A tryptophan sat among the hydrophobic and charged side chains of a largely helical site on the target, a DUF3861 family protein from Alphaproteobacteria. A 67-residue minibinder was varied against this site, each trial starting from the best design so far, the current lead. Every structure and binding outcome described here was computed, and none was measured.

Target sequence: MPSHYTITIQPNDGSGTRTGVAPLTFEIVNHDDLFAILSRIEANAAVPPAEAAEFVFGLKLFLEVLIRHRKNALFAELWSPMSDFVKRLKALGPRAPAYWRTQYCQS

Starting binder: SIITITIEDLETGEPLERTFDASDDDEEIRDLVVGVVLSYAFANLDVPRKRVRVRRNGELIFEQDES

Modelled complex:
Amino acid sequence: MPSHYTITIQPNDGSGTRTGVAPLTFEIVNHDDLFAILSRIEANAAVPPAEAAEFVFGLKLFLEVLIRHRKNALFAELWSPMSDFVKRLKALGPRAPAYWRTQYCQS
Amino acid sequence: SIITITIEDLETGEPLERTFDASDDDEEIRDLVVGVVLSYAFANLDVPRKRVRVRRNGELIFEQDES
């Protein structure tokens, strides 16, 4: 069952104070629970926790854009590297001790 | 054509279904399936095995089990 979200981008200055620029607000529909994805990304340490929301929302929204533009060769070229990235992300699982990654494994 | 893609978590039986209005072009349908499966994989990193089924106007045209 799809989820509905409202996204608002509020322009601020470098100190966090709102500017006079109007915010951008838009609605999205997503077939996934974005907050559940966020929890998994926070656990697997692909990015620092402070960046997790940026990563999840950025990537998930972009993937839906890619699906809509699948007939455009510019976007279609991204499937292979994005697929590889997601496979590697899945392989991280819970935070693995750095030693097993280093030990890999220069067979 | 009405393209229906169903992805089932083979551990829990939990299905996800998405429906699209797409052309009958096999290449477009293939790209659509690739994108949907990729988006599912990112959203469901904890699903170890899944079954992908694709229907075109109700007729099953593709089925594959994946990790």
């Amino acid at each position: 069952m799809p989820s509905h979200y409202t996204i608002t981008i509020q322009p601020n200055d470098g100190s966090g104070t709102r500017t006079g620029v109007a915010p951008l607000t838009f609605e999205i529909v997503n077939h996934d629970d974005l907050f559940a994805i966020l929890s998994r990304i926070e656990a697997n340490a692909a990015v620092p926790p402070a960046e997790a929301a940026e990563f999840v929302f950025g990537l998930k929204l972009f993937l839906e854009v890619l699906i809509r533009h699948r007939k455009n060769a510019l976007f279609a070229e991204l499937w292979s590297p994005m697929s590889d990235f997601v496979k590697r992300l899945k392989a991280l699982g819970p935070r693995a001790p750095a030693y097993w990654r280093t030990q890999y494994c220069q067979s | 054509s009405i393209i229906t893609i169903t992805i089932e978590d083979l551990e829990t039986g939990e299905p996800l279904e998405r429906t699209f209005d797409a052309s009958d072009d096999d290449e477009e349908i293939r790209d659509l399936v690739v994108g949907v499966v990729l988006s599912y994989a990112f959203a469901n990193l904890d699903v170890p095995r899944k079954r992908v089924r694709v229907r075109r106007n109700g007729e099953l045209i593709f089925e594959q089990d994946e990790s």

Trial 1 made the change Leu38→Thr in the binder's first helix, where the leucine lay against the target's Leu63, Trp79, Met82, Ser83 and Val86. With threonine swapped in, the design ended up a stronger predicted binder and became the current lead. Thr38 kept only Trp79 and Val86, so the contacts alone did not explain the gain.

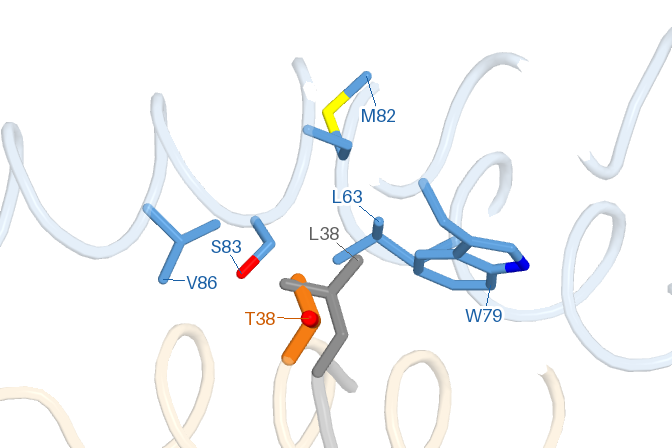
Leu38→Thr, with the old side chain in gray, the new one in orange, and target residues Leu63, Trp79, Met82, Ser83 and Val86 in blue. Throughout, dashed lines are the polar contacts of just the one model drawn; the description keeps to bonds found in a majority of the models.

Trial 2 combined Asp31→Asn and Ser39→Asp in the same helix. Asp31 had grazed the target's Arg70, Ala76 and Trp79, while Ser39 hydrogen-bonded to its Lys60 and Glu64. Predicted binding went up, and both changes were kept. Asn31 hydrogen-bonded to the backbone of target Arg70, and binder Asp21 gained a backbone hydrogen bond to that arginine. Asp39 formed a salt bridge with the target's Lys60 and touched Ile67, though it lay near the like charges of Asp32 and Glu64. The new bonds may have outweighed that repulsion, but neither change could be credited alone.

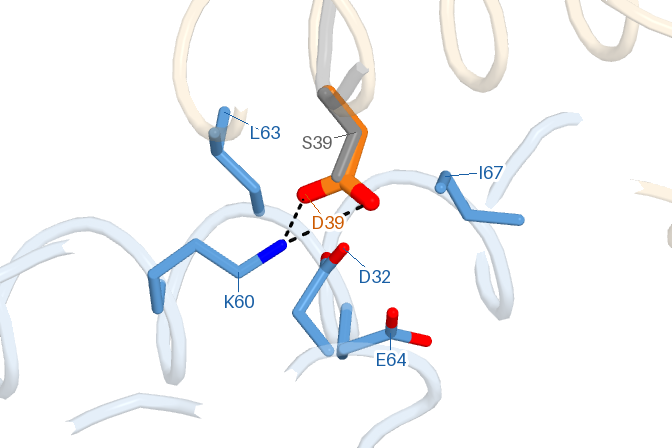
Ser39→Asp beside target residues Asp32, Lys60, Leu63, Glu64 and Ile67.

Trial 3 tried Asp39→Glu, lengthening the side chain that paired with target Lys60. With glutamate in place, modelled binding was weaker than for the current lead. The salt bridge survived, but Glu39 also pressed against the target's Lys60 and Glu64, perhaps crowding one acid against another.

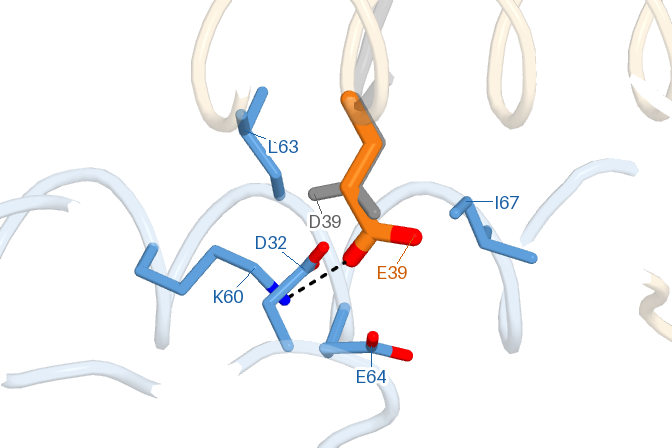
Asp39→Glu with the target's Asp32, Lys60, Glu64 and Ile67.

Trial 4 introduced Leu32→Arg in the first helix, where leucine rested against target Arg70. For this variant, predicted association was strongly disfavored relative to the current lead. No reliable bound arrangement emerged. Trading a nonpolar contact for a positive charge beside an arginine was a plausible cause.

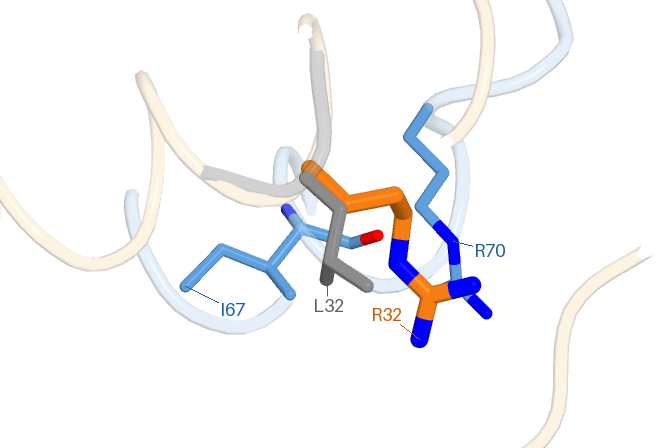
Leu32→Arg laid onto the earlier design's pose, near target Ile67 and Arg70.

Trial 5 made Phe42→Tyr, at a helix position surrounded by the target's Ile41, Phe55, Val56, Leu59, Lys60, Leu63, Val86 and Leu89. The swap produced a much weaker predicted binder, whose placement was uncertain. This largely nonpolar pocket probably had little room, and no good partner, for a hydroxyl group.

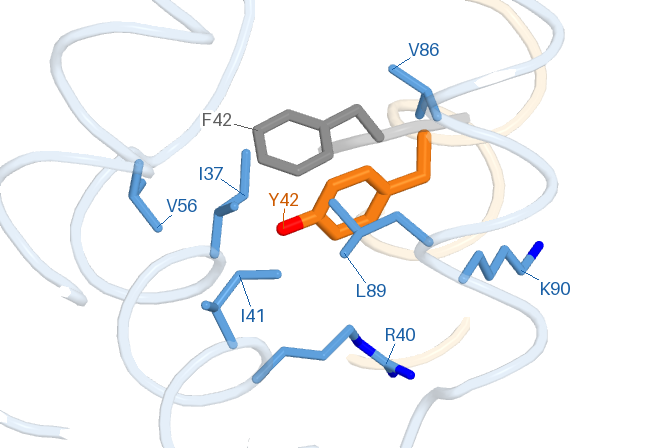
Phe42→Tyr with target residues including Ile37, Ile41, Val56, Val86 and Leu89.

Trial 6 tested Asn44→Asp in a binder loop, where the asparagine only brushed target Arg40. Computed binding went down. The aspartate remained a marginal contact and formed no salt bridge, while binder Phe42 lost touch with target Ile41. The change may have disturbed the neighboring helix's fit.

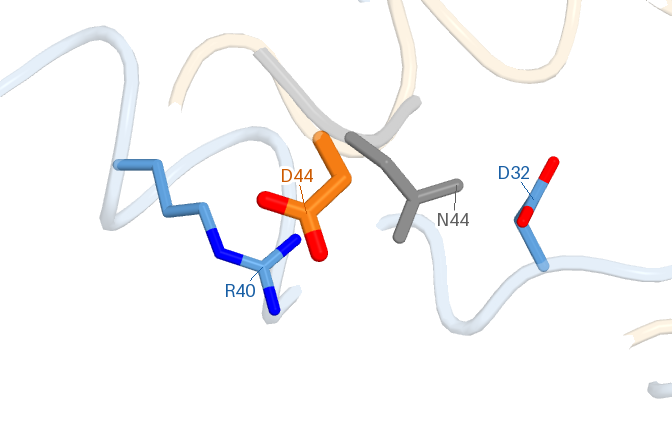
Asn44→Asp near the target's Asp32 and Arg40.

Trial 7 made Arg18→Lys in the binder's second strand. The arginine had lain against target His31 and formed a salt bridge with target Glu64. With lysine in place, predicted binding was far weaker than for the current lead, and the complex could not be modelled confidently. Since the charge was unchanged, arginine's reach or its flat guanidinium group probably mattered.

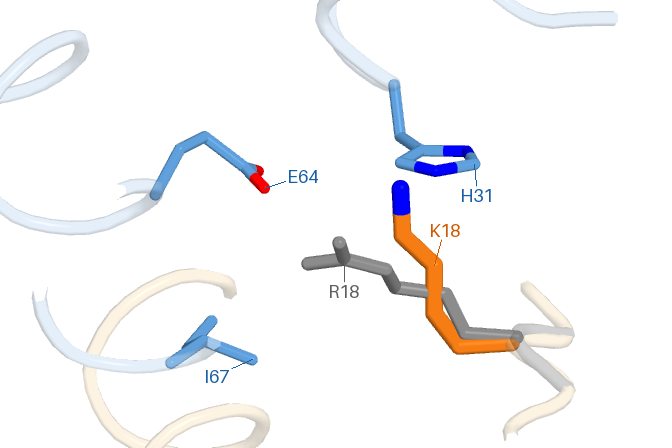
Arg18→Lys overlaid on the earlier pose, with target His31, Glu64 and Ile67.

Trial 8 paired Arg18→His with Leu32→Gln, replacing the partner of target His31 and Glu64 and a neighbor of target Arg70. Association was predicted to be heavily disfavored, and no dependable pose was found. Both positions had been sensitive to single changes, so either could have been responsible.

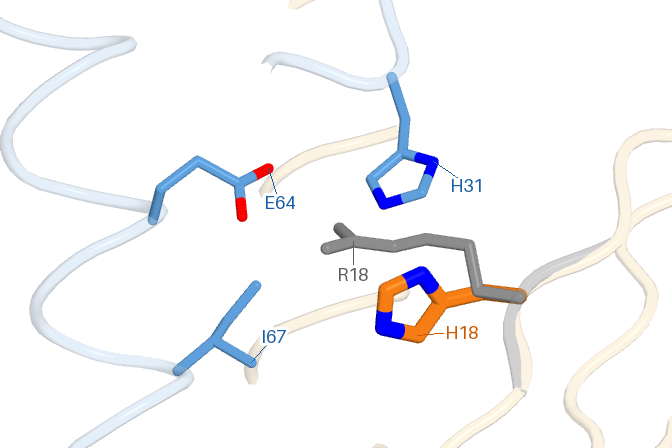
Arg18→His placed on the earlier pose, beside target His31, Glu64 and Ile67.

Trial 9 brought Phe20→Trp and Asp21→Gly into the second strand. Phe20 had contacted target Ile67, and Asp21 had made its backbone hydrogen bond to target Arg70. The design ended up a far weaker binder in the prediction, with no trustworthy placement. A bulkier ring might have clashed, or glycine might have loosened the strand.

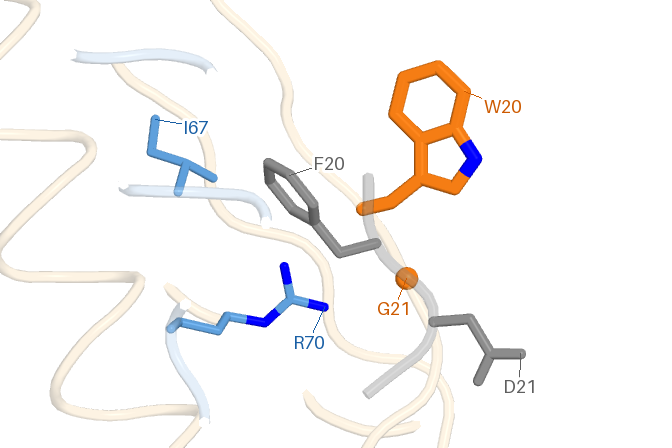
Phe20→Trp and Asp21→Gly laid onto the earlier pose, with target Ile67 and Arg70.

Trial 10 combined Glu28→Trp in the first helix with Ser67→Tyr at the binder's C-terminus. Glu28 had leaned on the target's Arg70 and Lys71, forming a salt bridge with the former, while Ser67 skimmed target Lys90. Predicted binding fell sharply. Trp28 still touched both basic residues but could not pair with their charge, and Tyr67 found no lasting contact. The hydrogen bonds from binder Asp21 and Asn31 to Arg70 also vanished, suggesting that the polar network around it had come apart.

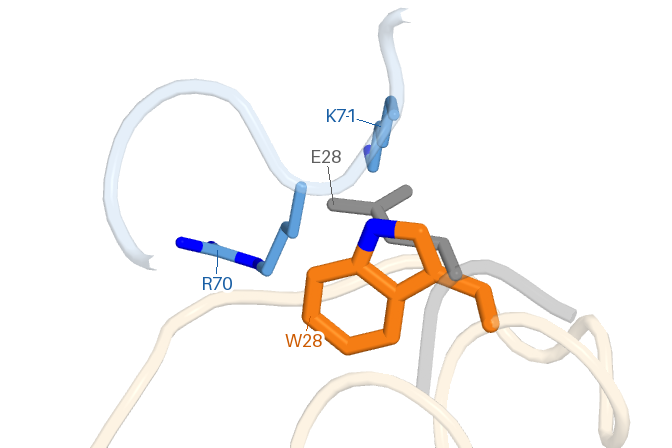
Glu28→Trp next to the target's Arg70 and Lys71.

Trial 11 joined Asp21→Gln, at the backbone link to target Arg70, with Phe42→Tyr in the hydrophobic pocket. With both in place, expected binding was much weaker than for the current lead, and the pose was unresolved. Tyrosine alone had done similar damage, so the glutamine's effect remained unknown.

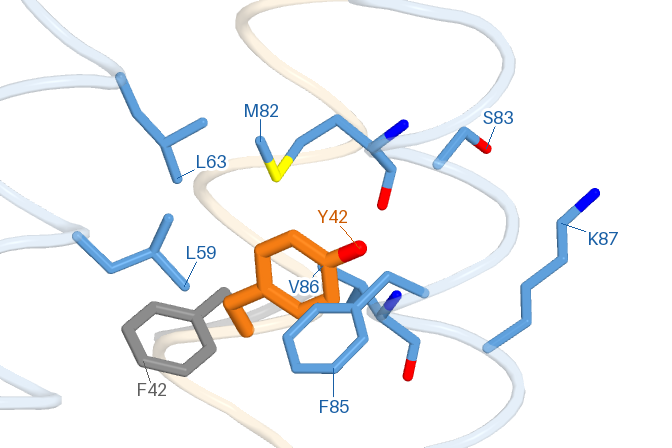
Phe42→Tyr overlaid on the earlier pose, among target residues including Leu59, Leu63, Met82, Phe85 and Val86.

Trial 12 made Leu32→Val and Asn44→Phe, where the old residues had respectively rested on target Arg70 and grazed target Arg40. For the binder carrying both, computed association was strongly disfavored. Without a credible pose, contacts offered no explanation, although valine is shorter than leucine and generally less suited to a helix.

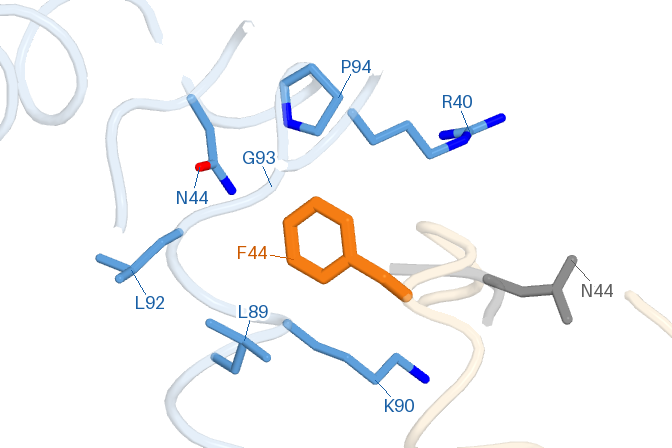
Asn44→Phe in the binder, with target residues including Arg40, Asn44, Leu89 and Lys90.

Trial 13 exchanged acids through Glu28→Asp and, in a loop, Asp46→Glu. The original residues formed salt bridges with target Arg70 and Arg40, respectively. The result was a weaker predicted binder. Both bridges persisted and Glu46 added packing against Arg40, but Asp28 no longer lay against Arg70. Binder Asp21 also lost its bond to Arg70, and binder Phe42 its contact with target Ile41. Side-chain length apparently mattered at one or both positions.

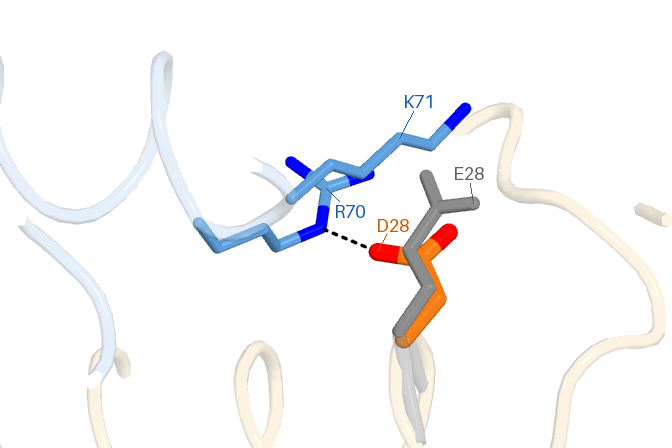
Glu28→Asp beside target Arg70 and Lys71.

Trial 14 introduced Ala43→Trp at the end of the first helix, where alanine touched target Ile37 and made a backbone hydrogen bond to target Arg40. Modelled binding went up, and this design became the current lead. Trp43 reached the target's Ile37, Ile41, Phe55, Val56, Leu59, Lys60 and Leu63, taking over Ile41 and Val56 from binder Phe42. Binder Asn31 and Asp39 gained contacts with target Ala76 and Leu63, respectively. The indole probably filled hydrophobic space that alanine could not, outweighing a closer approach of binder Arg18 to the like-charged target Lys60.

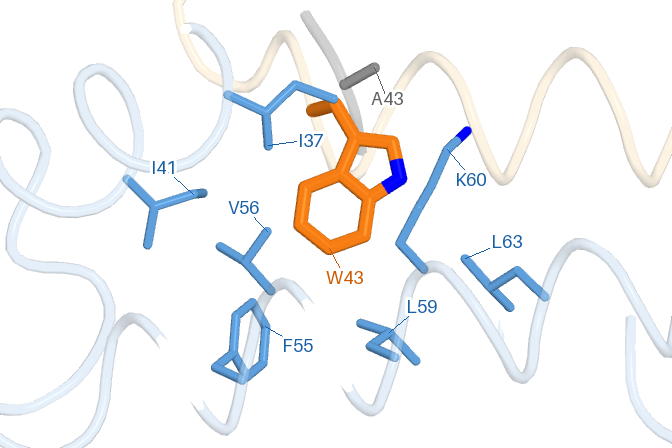
Ala43→Trp among target Ile37, Ile41, Phe55, Val56, Leu59, Lys60 and Leu63.

Trial 15 paired Leu16→Met in the second strand with Phe62→His in the fourth. Leu16 had scarcely reached target Asp32, and Phe62 had no consistent target contact. With these in place, predicted binding was stronger than for the current lead, and both were carried forward. Met16 settled against target His31, while His62 stayed off the interface. The new packing may have helped, but the changes were not tested separately.

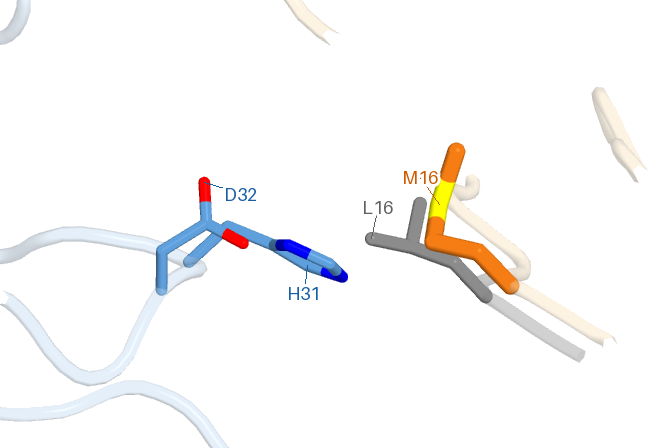
Leu16→Met near the target's His31 and Asp32.

Trial 16 made Ala22→Leu in the second strand, where alanine lightly touched target Arg70. Predicted association was strongly disfavored relative to the current lead. Leu22 lay against Arg70, but binder Asn31 lost its packing with the target's Arg70 and Ala76. The larger side chain seemingly gained its contact by displacing others.

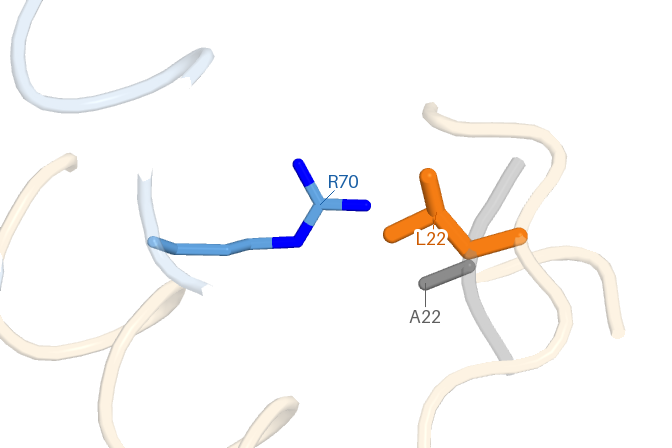
Ala22→Leu beside target Arg70.

The best design overall came from trial 15 and carried Leu16→Met, Asp31→Asn, Leu38→Thr, Ser39→Asp, Ala43→Trp and Phe62→His. It was predicted to bind far better than the start, with a confidently modelled interface.

Final binder: SIITITIEDLETGEPMERTFDASDDDEEIRNLVVGVVTDYAFWNLDVPRKRVRVRRNGELIHEQDES

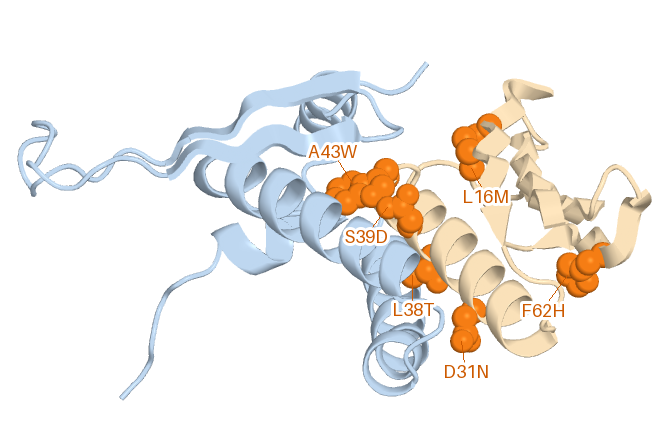
The final complex, with the target in pale blue, the binder in pale orange, and side chains that differ from the start as orange spheres.

The predictions favored a binder that filled the target's hydrophobic pocket with adjacent aromatics: Phe42 toward the target's Leu59, Leu63, Phe85 and Val86, and Trp43 toward its Ile37, Ile41 and Val56. Nearby, they preferred threonine to leucine at binder position 38, against target Trp79, and a short acid at 39 to pair with target Lys60. Around target Arg70, the favored binder offered Glu28 for charge, Leu32 for packing, and Asn31 and Asp21 for hydrogen bonds. Along its second strand, Arg18 engaged target His31 and Glu64, flanked by the nonpolar Met16 and Phe20.

The predictions argued against a hydroxyl on the ring at binder position 42, lysine at 18, arginine at 32, a longer acid at 39, aspartate at 44 and leucine's bulk at 22. Replacing Glu28 or Phe20 also fared poorly, though each was tried only alongside another change.